# Substitutions in a minibinder against a Prevotella SinR family protein

The target was a SinR family protein from Prevotella: MNKLFIISYDLNSIDKDYNGLYQAIKELAPNAWKHPLESLWCISVDENYTANMIFEKLKQAIDSDDRLFIVDITKADRQGWLARDFWSWIKEL

The minibinder started from this sequence: MSREERVKRRLKELRVQIKTRVKDRQEQLDLGSALRDALVGFYSYQSAMKKARAAGAGGATIARIYRMLDAVEASLDRIEAAVRAN

Modelled complex:
């Protein structure tokens, strides 16, 4: 039913406040997010979301020098060395 | 030093301490994740307080927002204790 997306980014400003991007991500999924890597969030959103819809929303919160990559991983094979609370959360979706 | 500046310093110090003092890789990953959650909480606190101050929010609202910072500090306390227990 819900889709699972990763949001990966490269923020290239030394003095940039990342709060804006963090709040934009939380606005998309206020109670269904994890931040397992410094440059990566994972969110669970309604099935009608697409990567482009998420990108367009998050683009407003970054500068032209920043890089952003969004992938639907709902049905993807997944593996990694991450915190246990992340894997527990994934299993409960 | 302000409360906010102290929290910022703790976040930076714990990030280094987790990497340098915690030897078990899985524990290092778990604590790193907890620290990132605390950072998200701290940013949420800052955003909420900025908005509340701009809106002239009452004391009950301001007190609720300070409880967000209390929760961040409690999380940092738990992370710090776990690092020391290594």
């Amino acid at each position: 039913m819900n889709k699972l997306f990763i949001i990966s980014y490269d923020l290239n400003s030394i003095d940039k406040d990342y709060n804006g991007l963090y709040q934009a991500i939380k606005e998309l999924a206020p109670n269904a997010w994890k931040h397992p890597l410094e440059s990566l969030w994972c969110i669970s959103v309604d099935e009608n979301y697409t990567a482009n819809m998420i990108f367009e929303k998050l683009k407003q919160a970054i500068d032209s020098d920043d890089r952003l990559f969004i992938v639907d991983i709902t049905k993807a094979d997944r593996q990694g060395w991450l915190a246990r609370d992340f894997w527990s959360w994934i299993k409960e979706l | 030093m302000s409360r906010e500046e102290r929290v910022k310093r703790r976040l930076k110090e714990l990030r280094v301490q987790i990497k340098t003092r915690v030897k078990d890789r899985q524990e290092q990953l778990d604590l790193g994740s907890a620290l990132r959650d605390a950072l998200v909480g701290f940013y949420s606190y800052q955003s909420a307080m900025k908005k509340a101050r701009a809106a002239g929010a009452g004391g009950a609202t301001i007190a609720r927002i300070y409880r967000m910072l209390d929760a961040v500090e409690a999380s940092l306390d738990r992370i710090e204790a776990a690092v020391r227990a290594n």

Every structure and outcome here came from computation, and none was measured.

## Round 1: Leu39→Phe/Gln46→Ile

We begin on the binder's second helix, where Leu39 rested against the target's Tyr22 and Gln46 grazed its Asn19. With Leu39→Phe/Gln46→Ile in place, predicted binding was weaker than for the starting design, which remained the parent sequence.

The variant could not be placed reliably on the target. Perhaps phenylalanine was too bulky beside Tyr22, but either substitution could have been responsible.

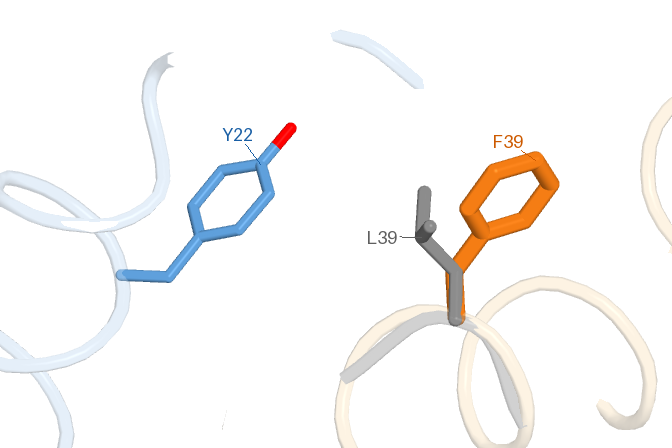
Leu39→Phe beside the target's Tyr22, with the old side chain in gray, the new one in orange and target residues in blue. In every panel, a dashed line is a polar contact in that particular model; the description keeps to bonds found in a majority of the models.

## Round 2: Asp37→Val/Val40→Ile

The binder's Asp37 lay near a like charge, the target's Asp85, while Val40 nestled among the target's Tyr22, Lys26, Trp33 and Trp41. Edited to Asp37→Val/Val40→Ile, the binder was expected to bind less strongly, and the parent sequence stayed.

No dependable pose emerged. Removing a repulsion ought to help, so isoleucine's extra carbon may have crowded a snug site.

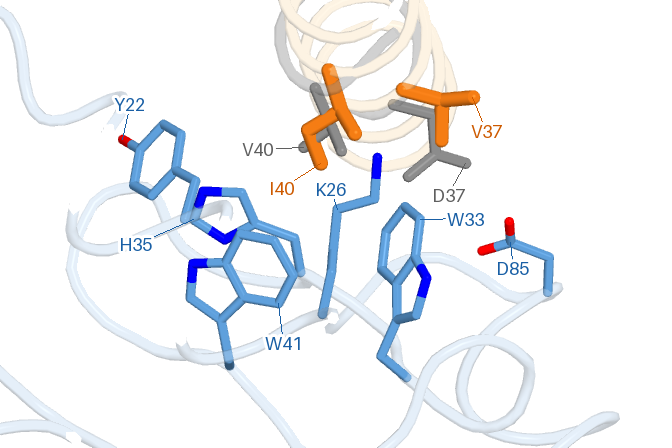
Val40→Ile and Asp37→Val, with the target's Tyr22, Trp33, Trp41 and Asp85.

## Round 3: Leu29→Ala/Asp30→Glu/Leu39→Phe

The binder's Leu29 touched the target's Trp81 and Leu82, Asp30 held its Arg84 by a salt bridge and a backbone hydrogen bond, and Leu39 met its Tyr22. These substitutions were predicted to be highly detrimental to binding and were dropped.

The binder's position became uncertain. Glutamate keeps the charge but reaches farther, which might have spoiled the geometry at Arg84. Phe39 had also now appeared in two losses.

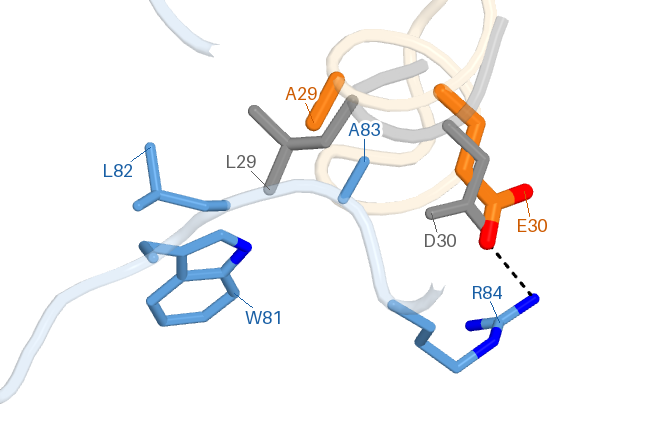
Leu29→Ala and Asp30→Glu, with the target's Trp81, Leu82, Ala83 and Arg84.

## Round 4: Arg25→Lys/Arg36→Trp

The binder's Arg25 leaned on the target's Trp81. Arg36 lay along the target's His35, Leu37 and Glu38, hydrogen bonding to that loop's backbone at His35 and Pro36. The computed verdict on Arg25→Lys/Arg36→Trp was beneficial, and this became the parent sequence.

Lys25 kept the Trp81 contact, and Trp36 covered the same three residues without the hydrogen bonds. A broad, rigid ring may suit that loop better than a flexible, charged chain, though it was not tested alone. Elsewhere, the binder's Lys12 gained a salt bridge to the target's Asp15.

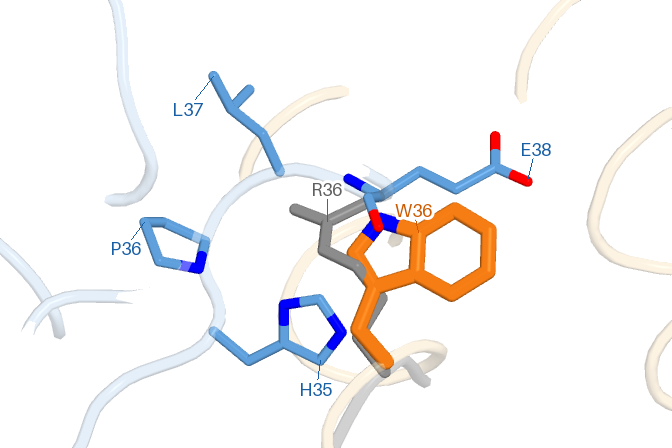
Arg36→Trp, with the target's His35, Pro36, Leu37 and Glu38.

## Round 5: Gln26→Phe/Val40→Trp/Tyr43→Glu

The binder's Gln26 hydrogen bonded to the target's Leu82 backbone and touched its Arg84. Val40 occupied its largely aromatic site, and Tyr43 lay across the target's Tyr18, Asn19 and Tyr22. Following these substitutions, modelled binding was far weaker, and the parent sequence was kept.

There was no trustworthy pose to inspect. Lost hydrogen bonds and an oversized tryptophan were both plausible causes.

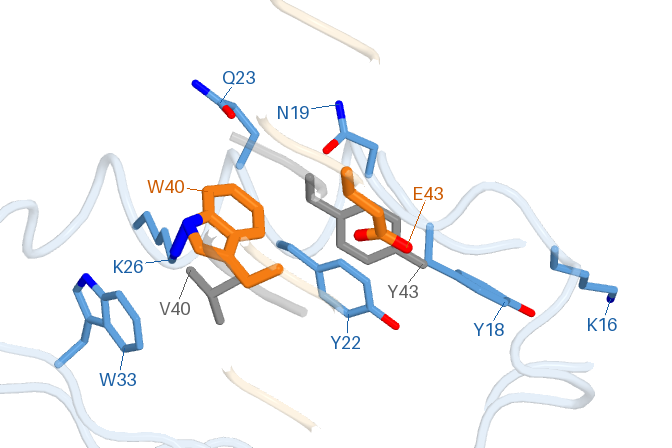
Val40→Trp and Tyr43→Glu, with the target's Tyr18, Asn19, Tyr22, Lys26 and Trp33.

## Round 6: Lys12→Glu/Asp37→Arg/Tyr43→Asp

Lys12, on the binder's first helix, paired with the target's Asp15. Asp37 still sat near the target's Asp85, and Tyr43 against its Tyr18, Asn19 and Tyr22. With all three replaced, predicted binding was weaker than for the parent sequence, which stood.

Yet two salt bridges formed, from Arg37 to Asp85 and from Asp43 to the target's Lys26. Meanwhile Glu12 merely touched the target's Ile14, and Asp43 did not reach Tyr18. Exposed charge pairs compete with water, so the new ones may not have repaid the losses.

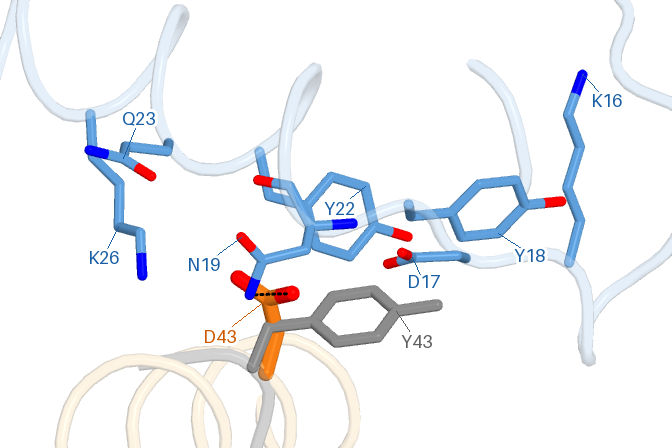
Tyr43→Asp, with the target's Tyr18, Asn19, Tyr22 and Lys26.

## Round 7: Lys25→Ala/Gln26→Met/Val40→Ala

The binder's Lys25 and Gln26 met the target's Trp81, Leu82 and Arg84, while Val40 sat among the target's aromatic rings. Given these three substitutions, the binder was expected to bind much less strongly, so none was kept.

The complex could not be modelled with confidence. The alanines probably gave up packing, and methionine could not replace glutamine's side-chain hydrogen bond.

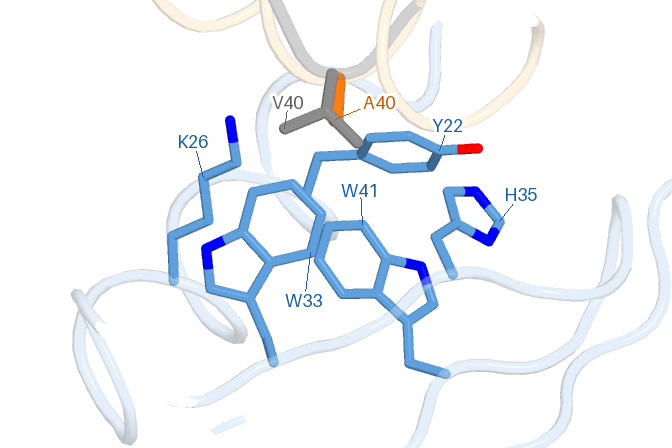
Val40→Ala, with the target's Tyr22, Lys26, Trp33 and Trp41.

## Round 8: Leu29→Ala/Ser33→Met/Tyr43→Ser

The binder's Leu29 rested on the target's Trp81 and Leu82, Ser33 only brushed its His35, Pro36, Ala83 and Asp85, and Tyr43 covered its Tyr18, Asn19 and Tyr22. This combination was predicted to benefit binding and became the parent sequence.

Met33 now pressed against the target's Pro36, Ala83, Asp85 and Phe86, plausibly filling space that serine had left empty. Ser43 hydrogen bonded to the target's Asn19 and Gln23 while still touching Tyr22. Ala29 kept only Leu82, and the binder's Gln26 gained a hydrogen bond to Trp81. The credit could not be divided among the three.

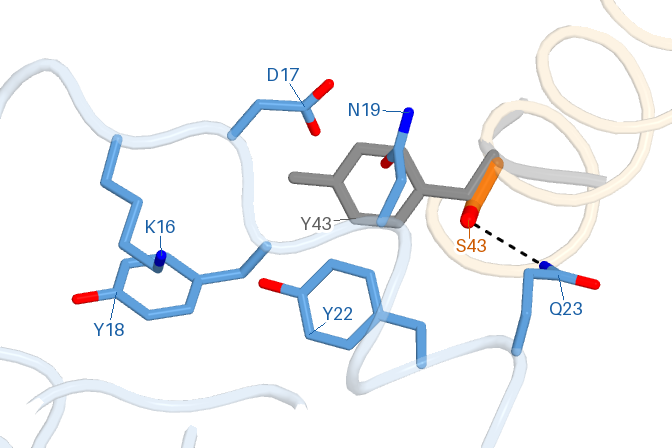
Tyr43→Ser, with the target's Tyr18, Asn19, Tyr22 and Gln23.

## Round 9: Trp36→Glu/Ser44→Gln

The binder's Trp36 covered the target's His35, Leu37 and Glu38, and Ser44 hydrogen bonded to its Gln23 and Lys26. For Trp36→Glu/Ser44→Gln, the computed verdict was strongly detrimental, and the pair was discarded.

No reliable arrangement was found. Trading a large ring for a negative charge beside Glu38 seemed the likelier cause, since it could both remove packing and add repulsion.

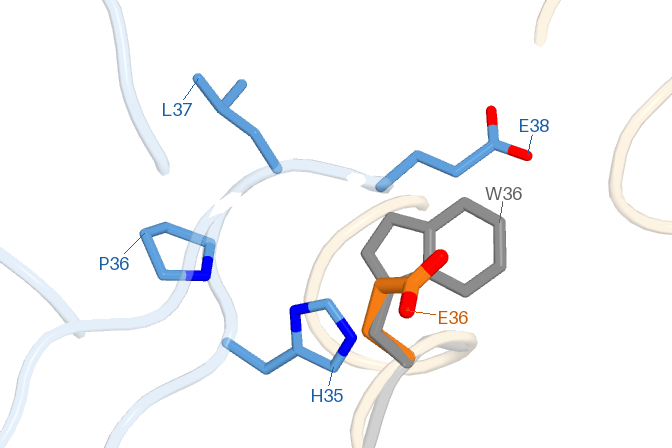
Trp36→Glu, laid onto the parent's pose, with the target's His35, Pro36, Leu37 and Glu38.

## Round 10: Arg15→Gln/Ser44→Glu/Thr61→Val

The binder's Arg15 formed a salt bridge with the target's Glu38, and Ser44 bonded to its Gln23 and Lys26. Thr61, on the binder's third helix, had no lasting contact. Following these substitutions, the binder was predicted to bind more weakly, and the parent sequence remained.

Gln15 held Glu38 by only a hydrogen bond. Glu44 made a salt bridge with Lys26, but the binder's Val40 lost touch with the target's Lys26 and Trp33. Giving up the charge pair at Glu38 may have contributed.

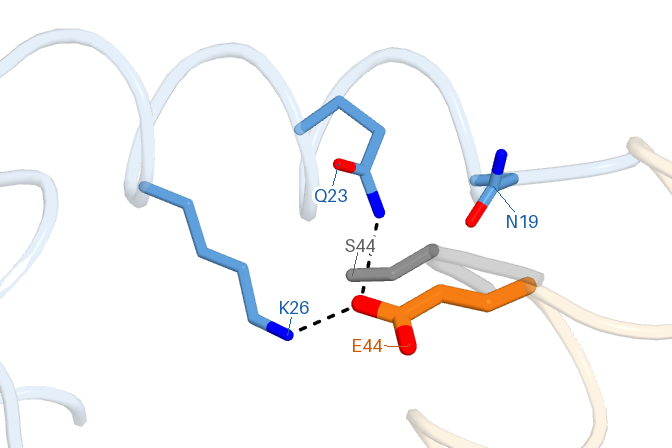
Ser44→Glu, with the target's Asn19, Gln23 and Lys26.

## Round 11: Gln28→Glu/Ser44→Glu

The binder's Gln28 made no steady contact, whereas Ser44 engaged the target's Gln23 and Lys26. With glutamate at both positions, modelled binding was weaker than for the parent sequence, and neither was retained.

Glu44 again paired with Lys26, this time without a hydrogen bond to Gln23. The binder's Val40 slipped off Lys26 and its Ser47 off Gln23, losses that may have outweighed the bridge.

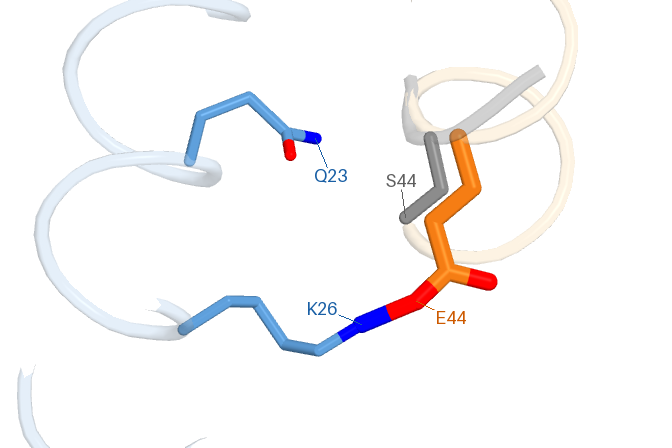
Ser44→Glu, with the target's Gln23 and Lys26.

## Round 12: Arg3→Gln/Gln28→Glu/Ser44→Glu

Here the same pair came with Arg3→Gln, on the binder's first helix. Of the old residues, only Ser44 steadily touched the target, at Gln23 and Lys26. So edited, the binder was expected to bind less strongly than the parent sequence, which was kept.

The Glu44 bridge and the packing losses recurred, and the binder's Ser43 also lost its bond to Gln23. Removing a charge outside the interface did not rescue the pair.

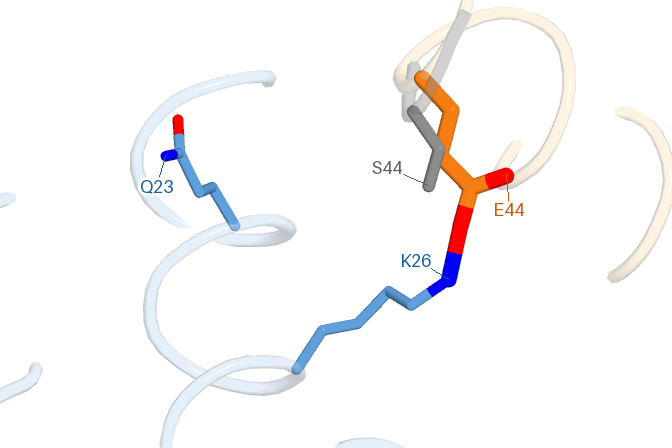
Ser44→Glu beside the target's Gln23 and Lys26.

## Round 13: Asp30→Met/Val40→Met/Ser43→His

The binder's Asp30 gripped the target's Arg84, Val40 touched its Lys26, Trp33 and Trp41, and Ser43 bonded to its Asn19 and Gln23. Relative to the parent sequence, these substitutions were predicted to be very detrimental, and they were set aside.

The pose was too uncertain to read. Methionine cannot form aspartate's salt bridge, and the larger residues at binder positions 40 and 43 may have added crowding.

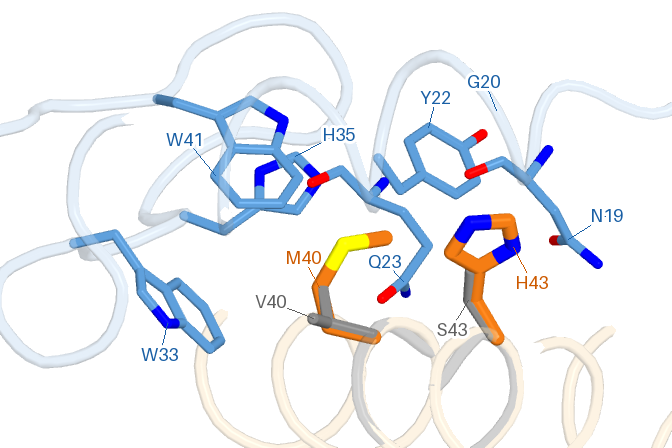
Ser43→His and Val40→Met, laid onto the parent's pose, with the target's Asn19, Tyr22, Gln23, Trp33 and Trp41.

## Round 14: Ala34→Pro/Ser44→Glu

Ala34 lay in the binder's second helix without a steady target contact, and Ser44 still bonded to the target's Gln23 and Lys26. The computed verdict on Ala34→Pro/Ser44→Glu was beneficial, making it the parent sequence.

Glu44 bridged to Lys26 while both touching and hydrogen bonding to Gln23. The binder's Ser47 gained a bond to the target's Asn19, and Val40 exchanged the target's Lys26 and Trp33 for its Tyr22. Similar contacts had accompanied a loss in round 10, so they do not fully explain the gain. Pro34 had no steady contact, but proline can bend a helix and may have adjusted the fit.

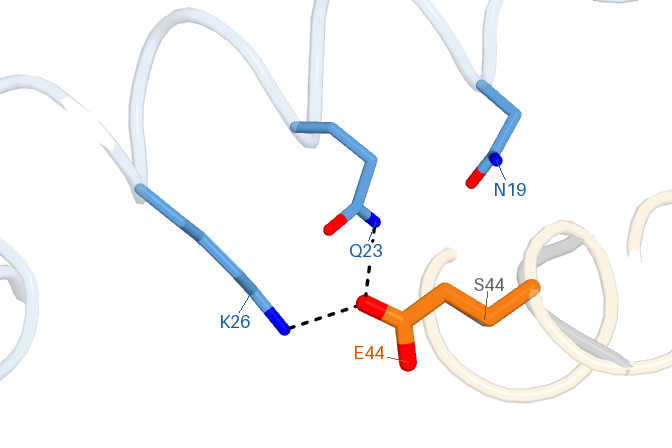
Ser44→Glu, with the old binder laid onto the new pose, beside the target's Asn19, Gln23 and Lys26.

## Round 15: Gln26→Leu/Glu44→Gly

The binder's Gln26 hydrogen bonded to the target's Trp81 and Leu82, and Glu44 held its Gln23 and Lys26. Following Gln26→Leu/Glu44→Gly, predicted binding was far weaker, and the parent sequence stayed.

Neither new residue kept a steady contact. The helix had apparently lost a polar anchor at each end of its binding surface, and glycine may also have loosened it.

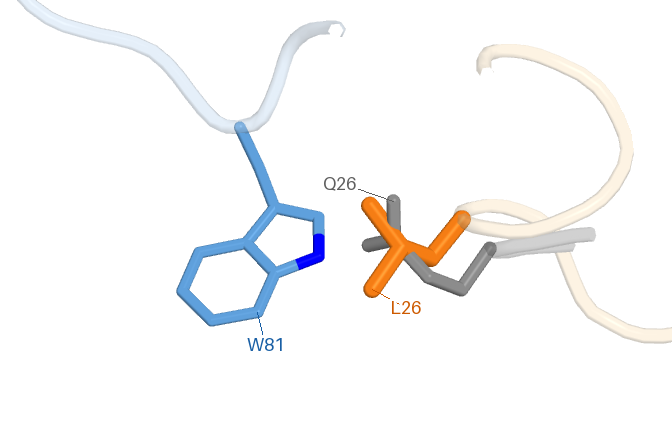
Gln26→Leu, with the old binder laid onto the new pose, beside the target's Trp81.

## Round 16: Ala29→Ser/Leu39→Ala/Val40→Phe

The binder's Ala29 touched the target's Leu82, Leu39 skimmed its Tyr22, and Val40 met its Tyr22 and Trp41. With these substitutions in place, computed binding was much weaker than for the parent sequence, and they were dropped.

Ser29 kept Leu82, Ala39 lost contact, and Phe40 reached the target's Tyr22, Lys26, Trp33 and Trp41. The contacts alone did not explain so large a fall. A ring can touch more neighbors yet fit them poorly.

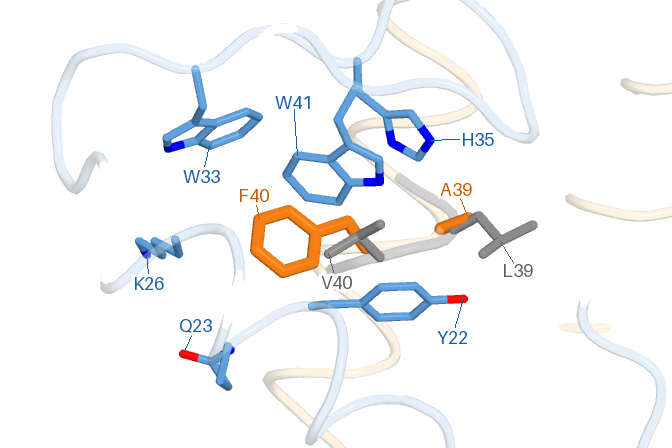
Val40→Phe and Leu39→Ala, with the target's Tyr22, Lys26, Trp33 and Trp41.

## Round 17: Ala29→Leu/Glu44→Asn

The binder's Ala29 sat on the target's Leu82, and Glu44 engaged its Gln23 and Lys26. Edited to Ala29→Leu/Glu44→Asn, the binder was expected to bind less strongly, and the parent sequence stood.

Leu29 regained the target's Trp81, but the binder's Gln26 lost its hydrogen bond there. Asn44 turned to the target's Asn19, whose bond to the binder's Ser47 disappeared. Those lost bonds and the missing salt bridge probably outweighed the added packing.

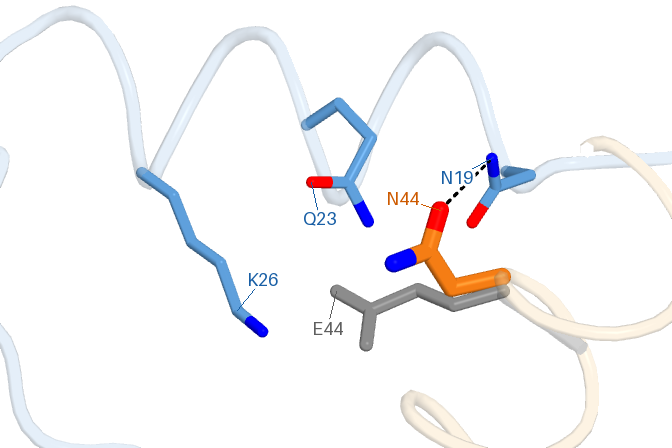
Glu44→Asn, with the target's Asn19, Gln23 and Lys26.

## What this target wants from a binder

The best design came from round 14 and carried Arg25→Lys/Leu29→Ala/Ser33→Met/Ala34→Pro/Arg36→Trp/Tyr43→Ser/Ser44→Glu. It had a confidently modelled interface and was predicted to bind far better than the start.

Its sequence was: MSREERVKRRLKELRVQIKTRVKDKQEQADLGMPLWDALVGFSEYQSAMKKARAAGAGGATIARIYRMLDAVEASLDRIEAAVRAN

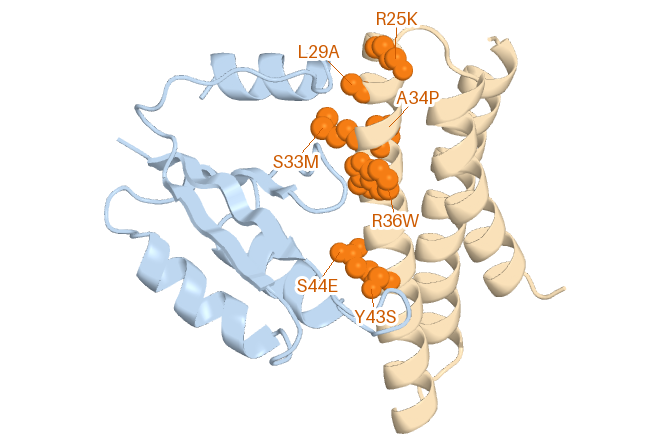
The final complex, with the target in pale blue, the binder in pale orange and side chains that differ from the start as orange spheres.

The predictions favored an interface carried by the binder's second helix, with a nonpolar middle. There, Met33 reached the target's Pro36, Ala83 and Phe86, Trp36 covered its loop from His35 to Glu38, and a compact Val40 met its Tyr22 and Trp41.

On either side they favored polar anchors. The binder's Gln26 and Asp30 held the target's Trp81, Leu82 and Arg84, while its Glu44 and Ser47 held the target's Asn19, Gln23 and Lys26. From the first helix, Arg15 paired with the target's Glu38. Small residues sufficed at binder positions 29 and 43, and Glu44 was favored only alongside Pro34.

The predictions went against variants that resized Val40, made Gln26 nonpolar, replaced Asp30, or put an acid at binder position 36 or 43. Extra salt bridges were no guarantee of improvement. Since no substitution was tried alone, each of these preferences remains an inference from combinations.